Student: The target is a bacterial DUF4242 domain-containing protein.

Its sequence: MGEEIKFLSFADARNLVAAIQEEENIHDQDKRILTVYNHDNRELCWFDFEELAEAVGDVPKDQQKEAYQDYVLKHIPDWALDI

The starting antibody Fv: VH: EVQLVESGAEVKKPGSSVKVSCKASGDTFSNYVMSWVRQAPGQGLEWMGGIFSLLGKTNYAQKFQGRVTITADESTSTAYMELSSLRSEDTAVYYCAREDLLFDNPGNTPDAFDVWGQGTTVTVSS VL: QSALTQPASVSGSLGQSVTISCTGSSSDVGGWSDVSWYQQHPGKAPNLMIYDTTRASGVSNRFSGSKSGNTASLTISGLQAEDEADYYCSSVSSSYELVFGGGTKLTVL

The predicted pose of the binder on its target:
């Protein structure tokens, strides 16, 4: 009931995020995750890769990495600033 | 914007080691994988490996595993590549290179290099 | 040698078109890791020309990349003297090693 997630602005997210790391899943190769880190090497959040790819939708292959990066940067929760 | 400036040419004897530096200017260093590519005279390009200093991850080409060590100094925005047990066939130009993208694959190996250093010539002769 | 196969040399006349091939396994050419193309003039660092099928910033539209099956191709139309250089393809393998093709020397006749 007061649990609406607010996201950082793109500019604030772009400054906060230092890496969007695809992780290797040795136990379930169909379950891929992206882990988001700040400049102090602290995990901010994570995304299920397949859910992210579905949300982004069809884009030309040579635009996919930028589209995925943009989606991630638009979906950083505002509480990530407290990490 | 970002420029990669490498250390000067070196002449080495067989059996010694060389350490080449690559200084990044103009942006944040730790966000990006710094990679090393070499080219022997008249030969093609050969990837050696790279470092992602933010996460402390390295990836080395199998050919160089055990002889190459890639390190970084975030305080000076400088990456280093050290190649040990030098042989005459290690005579080459050594380039540092990187991709300007935040997204990293599990091996931390960039798909393309859009920024290159000027190259460091290393000559190994007796 | 490299897992990406390029012809050792190709040639074309001024104003003509030339295509350079880069052939490998599906793990080297397809999938998540796309083929990139570099131009290298003598004494200079390589210069990124094509990432998959997209021209790098500032690269002439005379350069185009394509991919079919296990083969990527770089096509250069309207050949000019300054196009004479070495050309390399690259891709990231399924073991996350970056692999370059052996290189192709382009001669402009």
């Amino acid at each position: 009931m007061g649990e609406e997630i607010k996201f950082l602005s793109f500019a604030d997210a772009r400054n906060l995020v230092a890496a969007i790391q695809e992780e290797e899943n040795i136990h379930d190769q169909d379950k891929r995750i992206l882990t988001v880190y700040n400049h102090d090497n602290r995990e901010l959040c994570w995304f299920d890769f397949e859910e992210l790819a579905e949300a982004v939708g069809d884009v030309p292959k040579d635009q996919q990495k930028e589209a995925y990066q943009d989606y991630v940067l638009k979906h950083i929760p505002d509480w990530a600033l407290d990490i | 914007e970002v420029q990669l400036v490498e250390s000067g040419a070196e002449v080495k004897k067989p059996g010694s080691s060389v350490k080449v530096s690559c200084k990044a200017s103009g942006d944040t260093f730790s966000n990006y994988v710094m990679s090393w590519v070499r080219q022997a005279p008249g030969q093609g390009l050969e990837w050696m490996g790279g470092i992602f200093s933010l996460l402390g991850k390295t990836n080395y080409a199998q050919k160089f595993q055990g002889r190459v060590t890639i390190t970084a100094d975030e305080s000076t925005s400088t990456a280093y590549m050290e190649l040990s047990s030098l042989r005459s066939e290690d005579t080459a130009v050594y380039y540092c290179a990187r991709e300007d993208l935040l997204f990293d694959n599990p091996g931390n190996t960039p798909d393309a290099f859009d920024v290159w250093g000027q190259g460091t010539t290393v000559t190994v002769s007796s | 040698q490299s897992a990406l196969t390029q012809p050792a040399s190709v040639s074309g006349s001024l104003g003509q078109s030339v295509t350079i091939s880069c052939t490998g396994s599906s793990s080297d050419v397809g999938g998540w890791s796309d083929v990139s193309w570099y131009q290298q003039h003598p004494g200079k660092a390589p210069n990124l020309m094509i990432y998959d099928t997209t021209r790098a910033s500032g690269v002439s539209n005379r350069f185009s990349g394509s991919k079919s099956g296990n083969t990527a191709s770089l096509t250069i139309s309207g050949l000019q003297a300054e196009d004479e250089a070495d050309y390399y393809c690259s891709s990231v393998s399924s073991s996350y090693e970056l692999v370059f093709g052996g290189g192709t020397k382009l001669t402009v006749l």

Tutor: All structures and binding changes here are computed predictions, not measurements.

Student: Numbering each chain sequentially, what happens with histidine in place of heavy Asp104?

Tutor: It is predicted to be strongly beneficial, and this mutant becomes the reference. The starting design has no reliable placement on the target. Now His104, in CDR-H3, rests against target Ala19 and forms backbone-to-backbone hydrogen bonds with Ile20 and Glu22, plus a backbone hydrogen bond to Gln21. Removing a negative charge may help the loop pair with this strand, which leads into a run of glutamates.

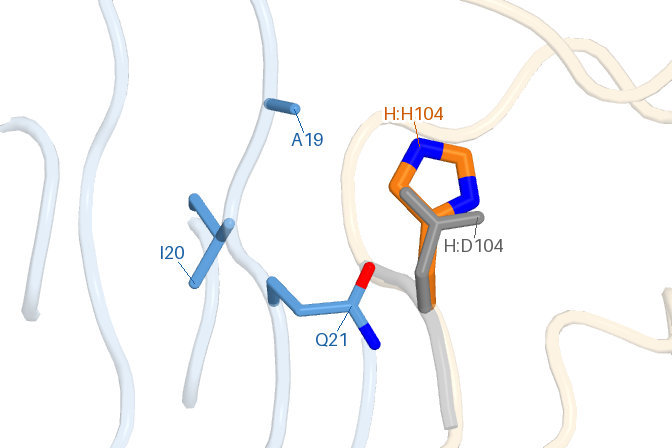
Histidine (orange) in place of heavy Asp104 (gray), with target Ala19, Ile20 and Gln21 in blue. In every panel, a dashed line is a polar contact in that particular model; a bond that most other predictions lack is treated as absent in the text.

Student: And glycine in place of heavy Phe52?

Tutor: That is predicted to be strongly deleterious. The CDR-H2 ring lies against target Ala19, whereas glycine makes no lasting contact. Heavy Thr28 and Asn31 also lose target His39, and heavy Leu55 loses Gln21. New packing elsewhere, on target Tyr37 and Lys61, apparently cannot compensate.

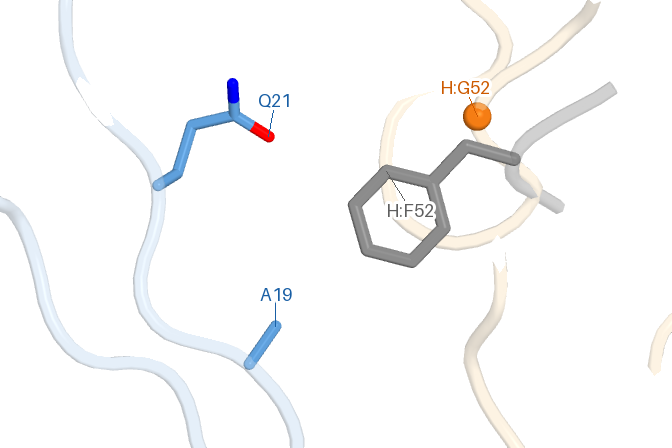
Glycine in place of heavy Phe52, with target Ala19 and Gln21.

Student: What about asparagine in place of heavy Leu102?

Tutor: The prediction is strongly deleterious. Leu102 pairs its backbone with target Ile20 and meets Gln69 through packing and a backbone hydrogen bond. The mutant cannot be placed with confidence. Asparagine offers the same backbone groups, so the nonpolar side chain probably helps hold them in position.

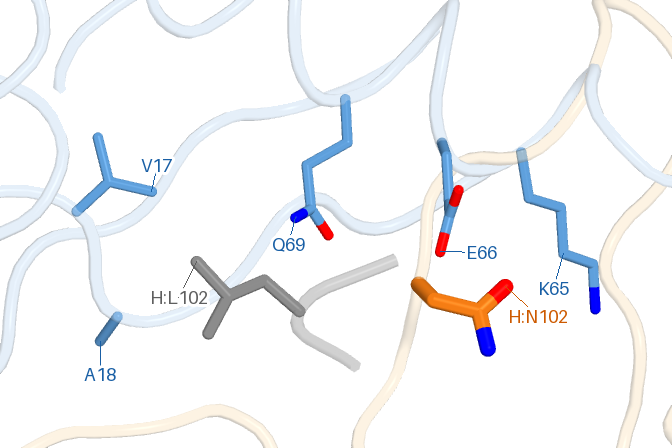
Asparagine in place of heavy Leu102, overlaid on the reference pose, with target Val17, Ala18 and Gln69.

Student: How does tyrosine in place of heavy Asn108 fare?

Tutor: It is predicted to be highly deleterious. Asn108 hydrogen bonds to target Gln21, and with tyrosine the binding arrangement becomes uncertain. A bulky ring may be unable to reproduce the small amide's geometry.

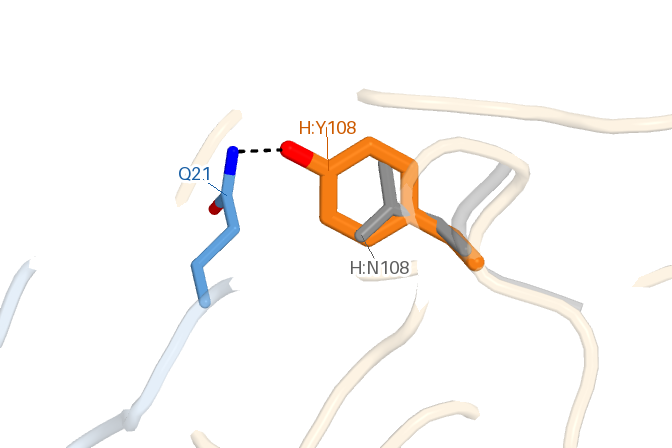
Tyrosine in place of heavy Asn108, with target Gln21.

Student: And asparagine in place of heavy Phe103?

Tutor: A large deleterious effect is predicted. Phe103 nestles among target Ile20, Leu34, Lys65 and Tyr68, while the mutant has no dependable pose. This largely nonpolar patch between strand and helix likely gives a short polar group little in return for shedding its water.

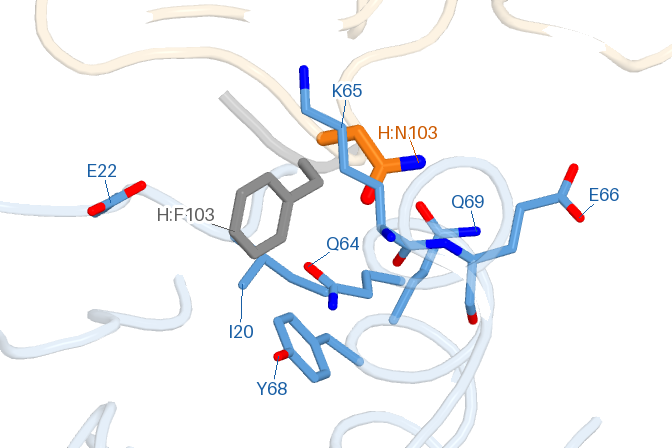
Asparagine in place of heavy Phe103, overlaid on the reference pose, with target Ile20, Lys65 and Tyr68.

Student: What does alanine in place of heavy Asp111 do?

Tutor: This too is predicted to be strongly deleterious. Asp111 forms a salt bridge with Lys65 on a target helix. Alanine has no charge to offer, and no convincing complex emerges, suggesting that the pairing helps anchor CDR-H3.

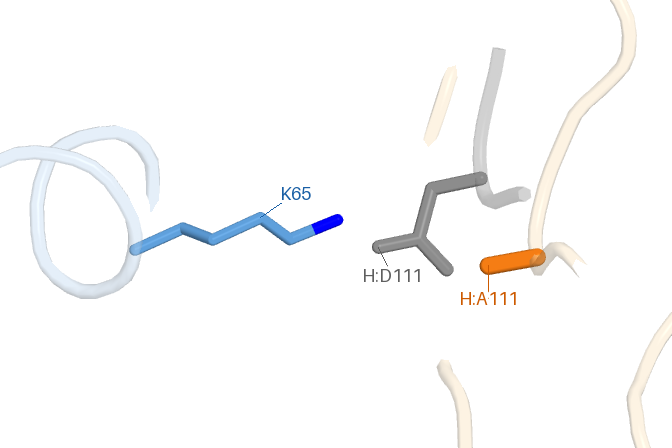
Alanine in place of heavy Asp111, with target Lys65.

Student: What about leucine in place of heavy Phe103, together with phenylalanine in place of heavy Pro106?

Tutor: The pair is predicted to be strongly deleterious. Leu103 keeps target Ile20, Leu34 and Lys65, loses Tyr68 and adds a backbone hydrogen bond to Gln69. Pro106 touches target Glu22, while Phe106 also reaches Glu23, Glu24 and Arg32. Heavy Glu99 gains a salt bridge to target Lys65, and heavy Asn31 loses its hydrogen bond to His39. These mixed changes do not readily explain the drop, and neither replacement can be blamed alone.

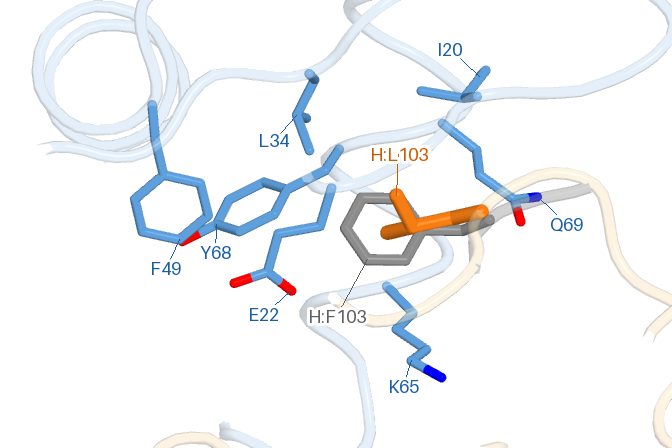
Leucine in place of heavy Phe103, with target Ile20, Leu34, Lys65, Tyr68 and Gln69.

Student: And histidine in place of light Asp34?

Tutor: That is predicted to be neutral, so it is not kept. The CDR-L1 aspartate only grazes target Lys61, whereas histidine packs against it. Heavy Pro106 gains target Glu23 and light Tyr51 gains Asp62, but heavy Thr28 loses His39. Added contact need not improve predicted binding.

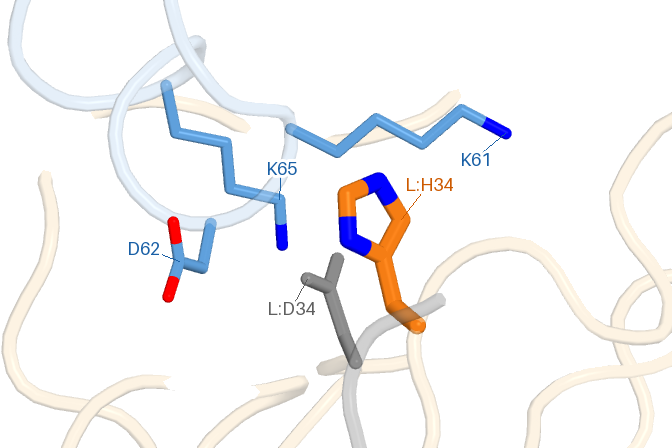
Histidine in place of light Asp34, with target Lys61, Asp62 and Lys65.

Student: What happens with phenylalanine in place of heavy Asn31 and lysine in place of heavy Asn105?

Tutor: Together they are predicted to be highly deleterious. In the reference, Asn31 touches target Ala18 and hydrogen bonds to His39, while Asn105 has a backbone hydrogen bond to Gln21. The mutant finds no reliable position. Either larger side chain could disturb the fit, but their effects cannot be separated.

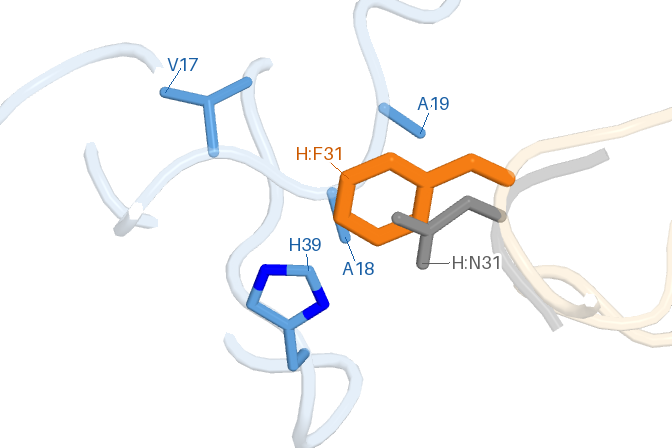
Phenylalanine in place of heavy Asn31, overlaid on the reference pose, with target Ala18 and His39.

Student: How about aspartate in place of heavy Asn108?

Tutor: The replacement is predicted to be strongly deleterious. The pose containing the hydrogen bond to target Gln21 gives way to an uncertain one. Aspartate is about the same size as asparagine, so the likelier trouble is its charge or its side chain's inability to donate a hydrogen bond.

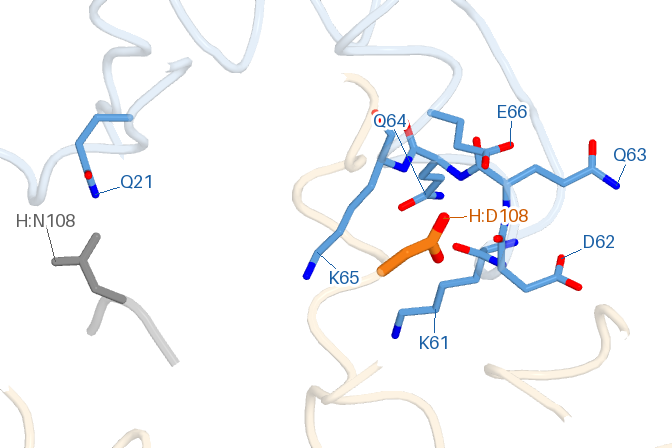
Aspartate in place of heavy Asn108, overlaid on the reference pose, with target Gln21, Asp62 and Lys65.

Student: And serine in place of heavy Leu101?

Tutor: It is predicted to be beneficial, and joins His104 in the new reference. Both leucine and serine merely brush target Lys65 and Gln69. The gains lie elsewhere: heavy Glu99 forms a salt bridge with Lys65, and heavy Pro106 reaches target Glu23. A smaller residue may let the surrounding loop settle more closely.

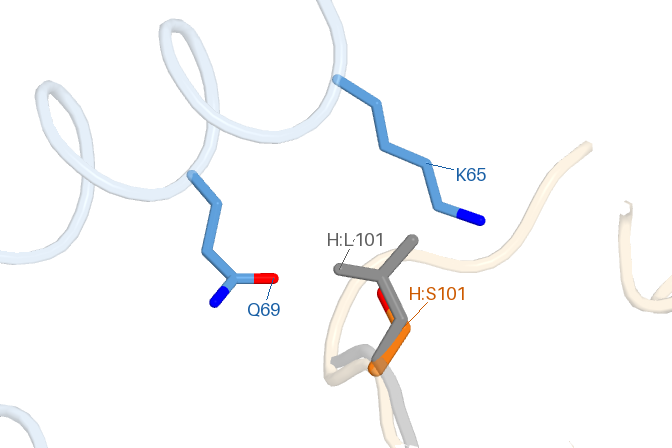
Serine in place of heavy Leu101, with target Lys65 and Gln69.

Student: What does arginine in place of heavy Asn108 do?

Tutor: A strongly deleterious change is predicted. Where asparagine hydrogen bonds to target Gln21, arginine leaves the whole docking in doubt. With aromatic, acidic and basic replacements all disfavored, this position seems to need a compact, neutral polar group.

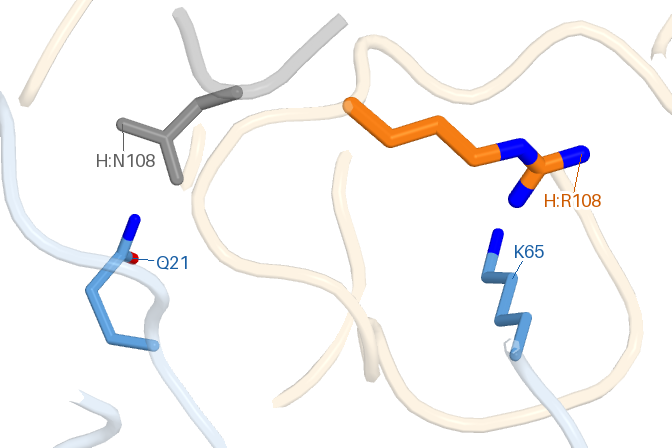
Arginine in place of heavy Asn108, overlaid on the reference pose, with target Gln21 and Lys65.

Student: And arginine in place of light Ser33?

Tutor: This mutant is predicted to be neutral, and the reference stands. Serine only skims target Lys61, and arginine has no consistent target partner, although heavy Leu102 gains packing on target Ile20. Light position 33 appears peripheral.

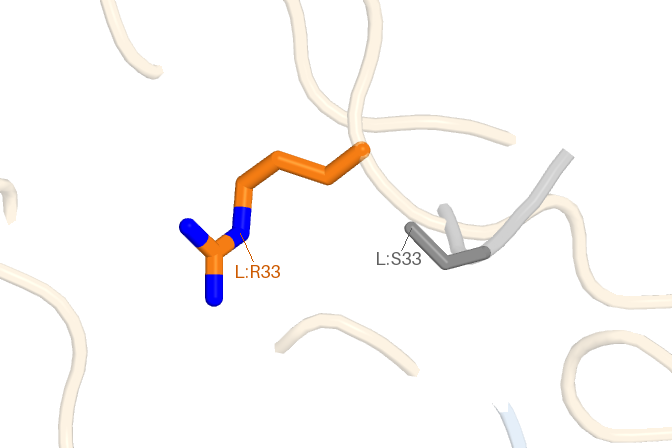
Arginine in place of light Ser33, with the reference binder overlaid on the mutant's pose and no target residue near enough to draw.

Student: What about asparagine in place of heavy Ser101, with glycine in place of heavy Leu102?

Tutor: The combination is predicted to be strongly deleterious. Asn101 retains only a glancing contact with target Gln69. Gly102 preserves the backbone pairing with Ile20, but loses leucine's packing on Gln69 and Leu73 and its backbone hydrogen bond to Gln69. Heavy Phe103 picks up Gln69, while light Thr53 loses its hydrogen bond to target Asp62. Losing leucine is a plausible cause, though this mutant does not isolate it.

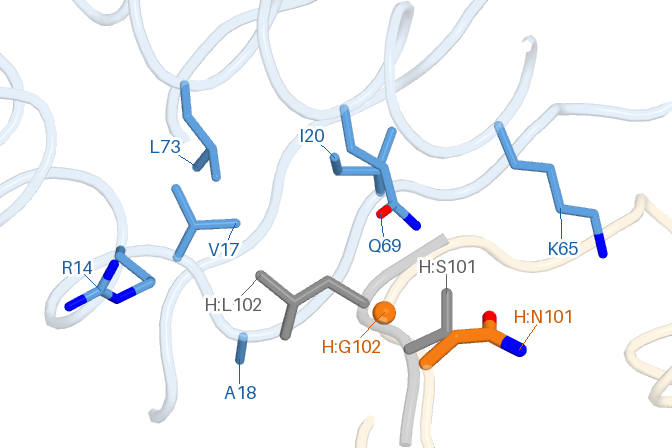
Asparagine in place of heavy Ser101 and glycine in place of heavy Leu102, with target Ile20, Gln69 and Leu73.

Student: And glycine in place of heavy Ser101, with isoleucine in place of heavy Phe103?

Tutor: This pair is predicted to be beneficial, and both enter the reference. Gly101 hardly meets the target, just grazing Gln69. Compared with phenylalanine in the preceding reference, Ile103 keeps target Ile20 and Lys65, gives up Leu34 and adds Tyr68 and Gln69. Heavy Leu102 gains packing on target Ile20, while light Trp32 gains a hydrogen bond to Glu22 and contact with Phe49. A slimmer loop may let both chains seat better, but neither replacement earns the credit alone.

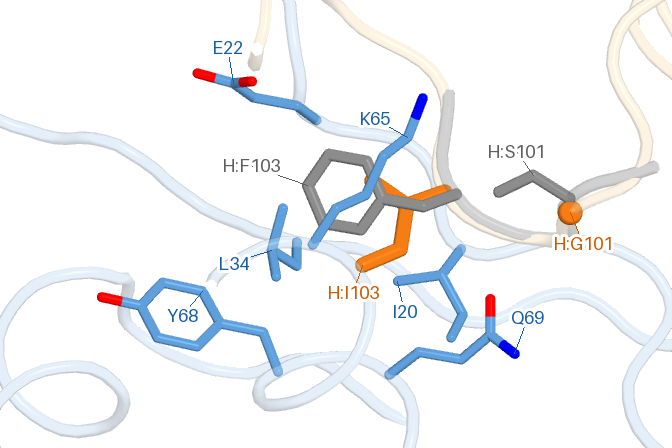
Glycine in place of heavy Ser101 and isoleucine in place of heavy Phe103, with target Ile20, Lys65, Tyr68 and Gln69.

Student: How does isoleucine in place of heavy Leu102 fare?

Tutor: It is predicted to be deleterious, so leucine stays. Isoleucine keeps the backbone hydrogen bonds to target Ile20 and Gln69 and still leans on Gln69, but loses the packing against Arg14, Ile20 and Leu73. Branching nearer the backbone probably costs reach, so shape seems to matter alongside hydrophobicity.

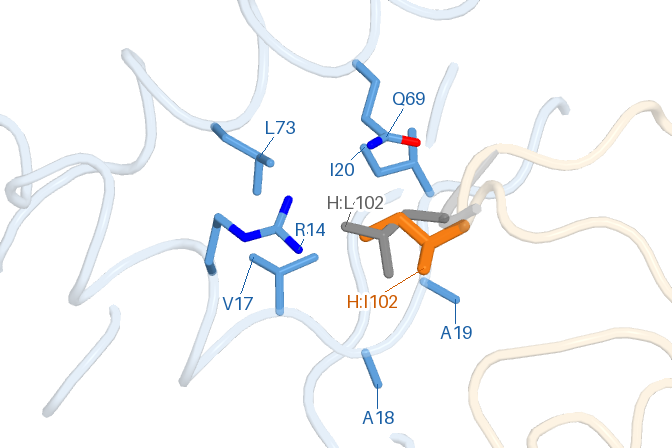
Isoleucine in place of heavy Leu102, with target Arg14, Ile20, Gln69 and Leu73.

Student: Which design comes out best overall?

Tutor: The one with glycine in place of heavy Leu101, isoleucine in place of heavy Phe103 and histidine in place of heavy Asp104. It has a confidently modelled interface and far better predicted binding than the start.

Its sequence: VH: EVQLVESGAEVKKPGSSVKVSCKASGDTFSNYVMSWVRQAPGQGLEWMGGIFSLLGKTNYAQKFQGRVTITADESTSTAYMELSSLRSEDTAVYYCAREDGLIHNPGNTPDAFDVWGQGTTVTVSS VL: QSALTQPASVSGSLGQSVTISCTGSSSDVGGWSDVSWYQQHPGKAPNLMIYDTTRASGVSNRFSGSKSGNTASLTISGLQAEDEADYYCSSVSSSYELVFGGGTKLTVL

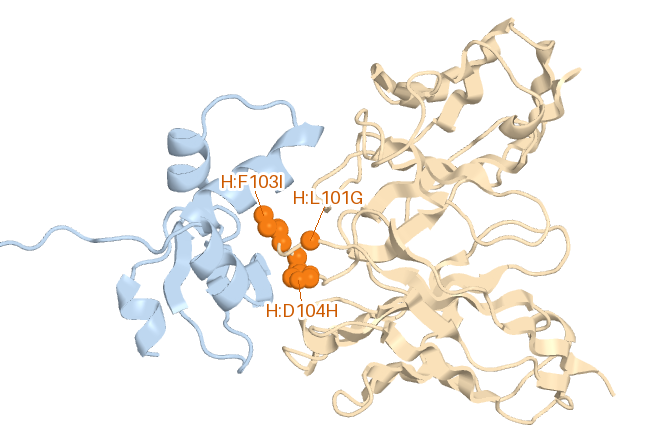
The whole final complex, with the target pale blue, the binder pale orange and side chains that differ from the start as orange spheres.

Student: So what does this target want from a binder?

Tutor: The predictions favor a CDR-H3 that pairs its backbone with the target strand from Ile20 to Glu22, through heavy Leu102 and His104, while packing against the neighboring helix. On the heavy chain, that means leucine at 102, a hydrophobic residue such as isoleucine at 103, histidine over aspartate at 104, and something small at 101. Heavy Asn108 supplies a neutral amide for target Gln21, heavy Asp111 and Glu99 pair with Lys65, and heavy Phe52 covers Ala19.

In the model, light Trp32 lies against target Phe49 and the helix, and light Thr53 and Thr54 hydrogen bond to Asp62, though no mutant tests those positions. The replacements at light 33 and 34 make little difference.

On the heavy chain, the predictions argue against shrinking or reshaping Leu102, making 103 polar, stripping the ring from 52 or the charge from 111, and putting bulk or charge at 108.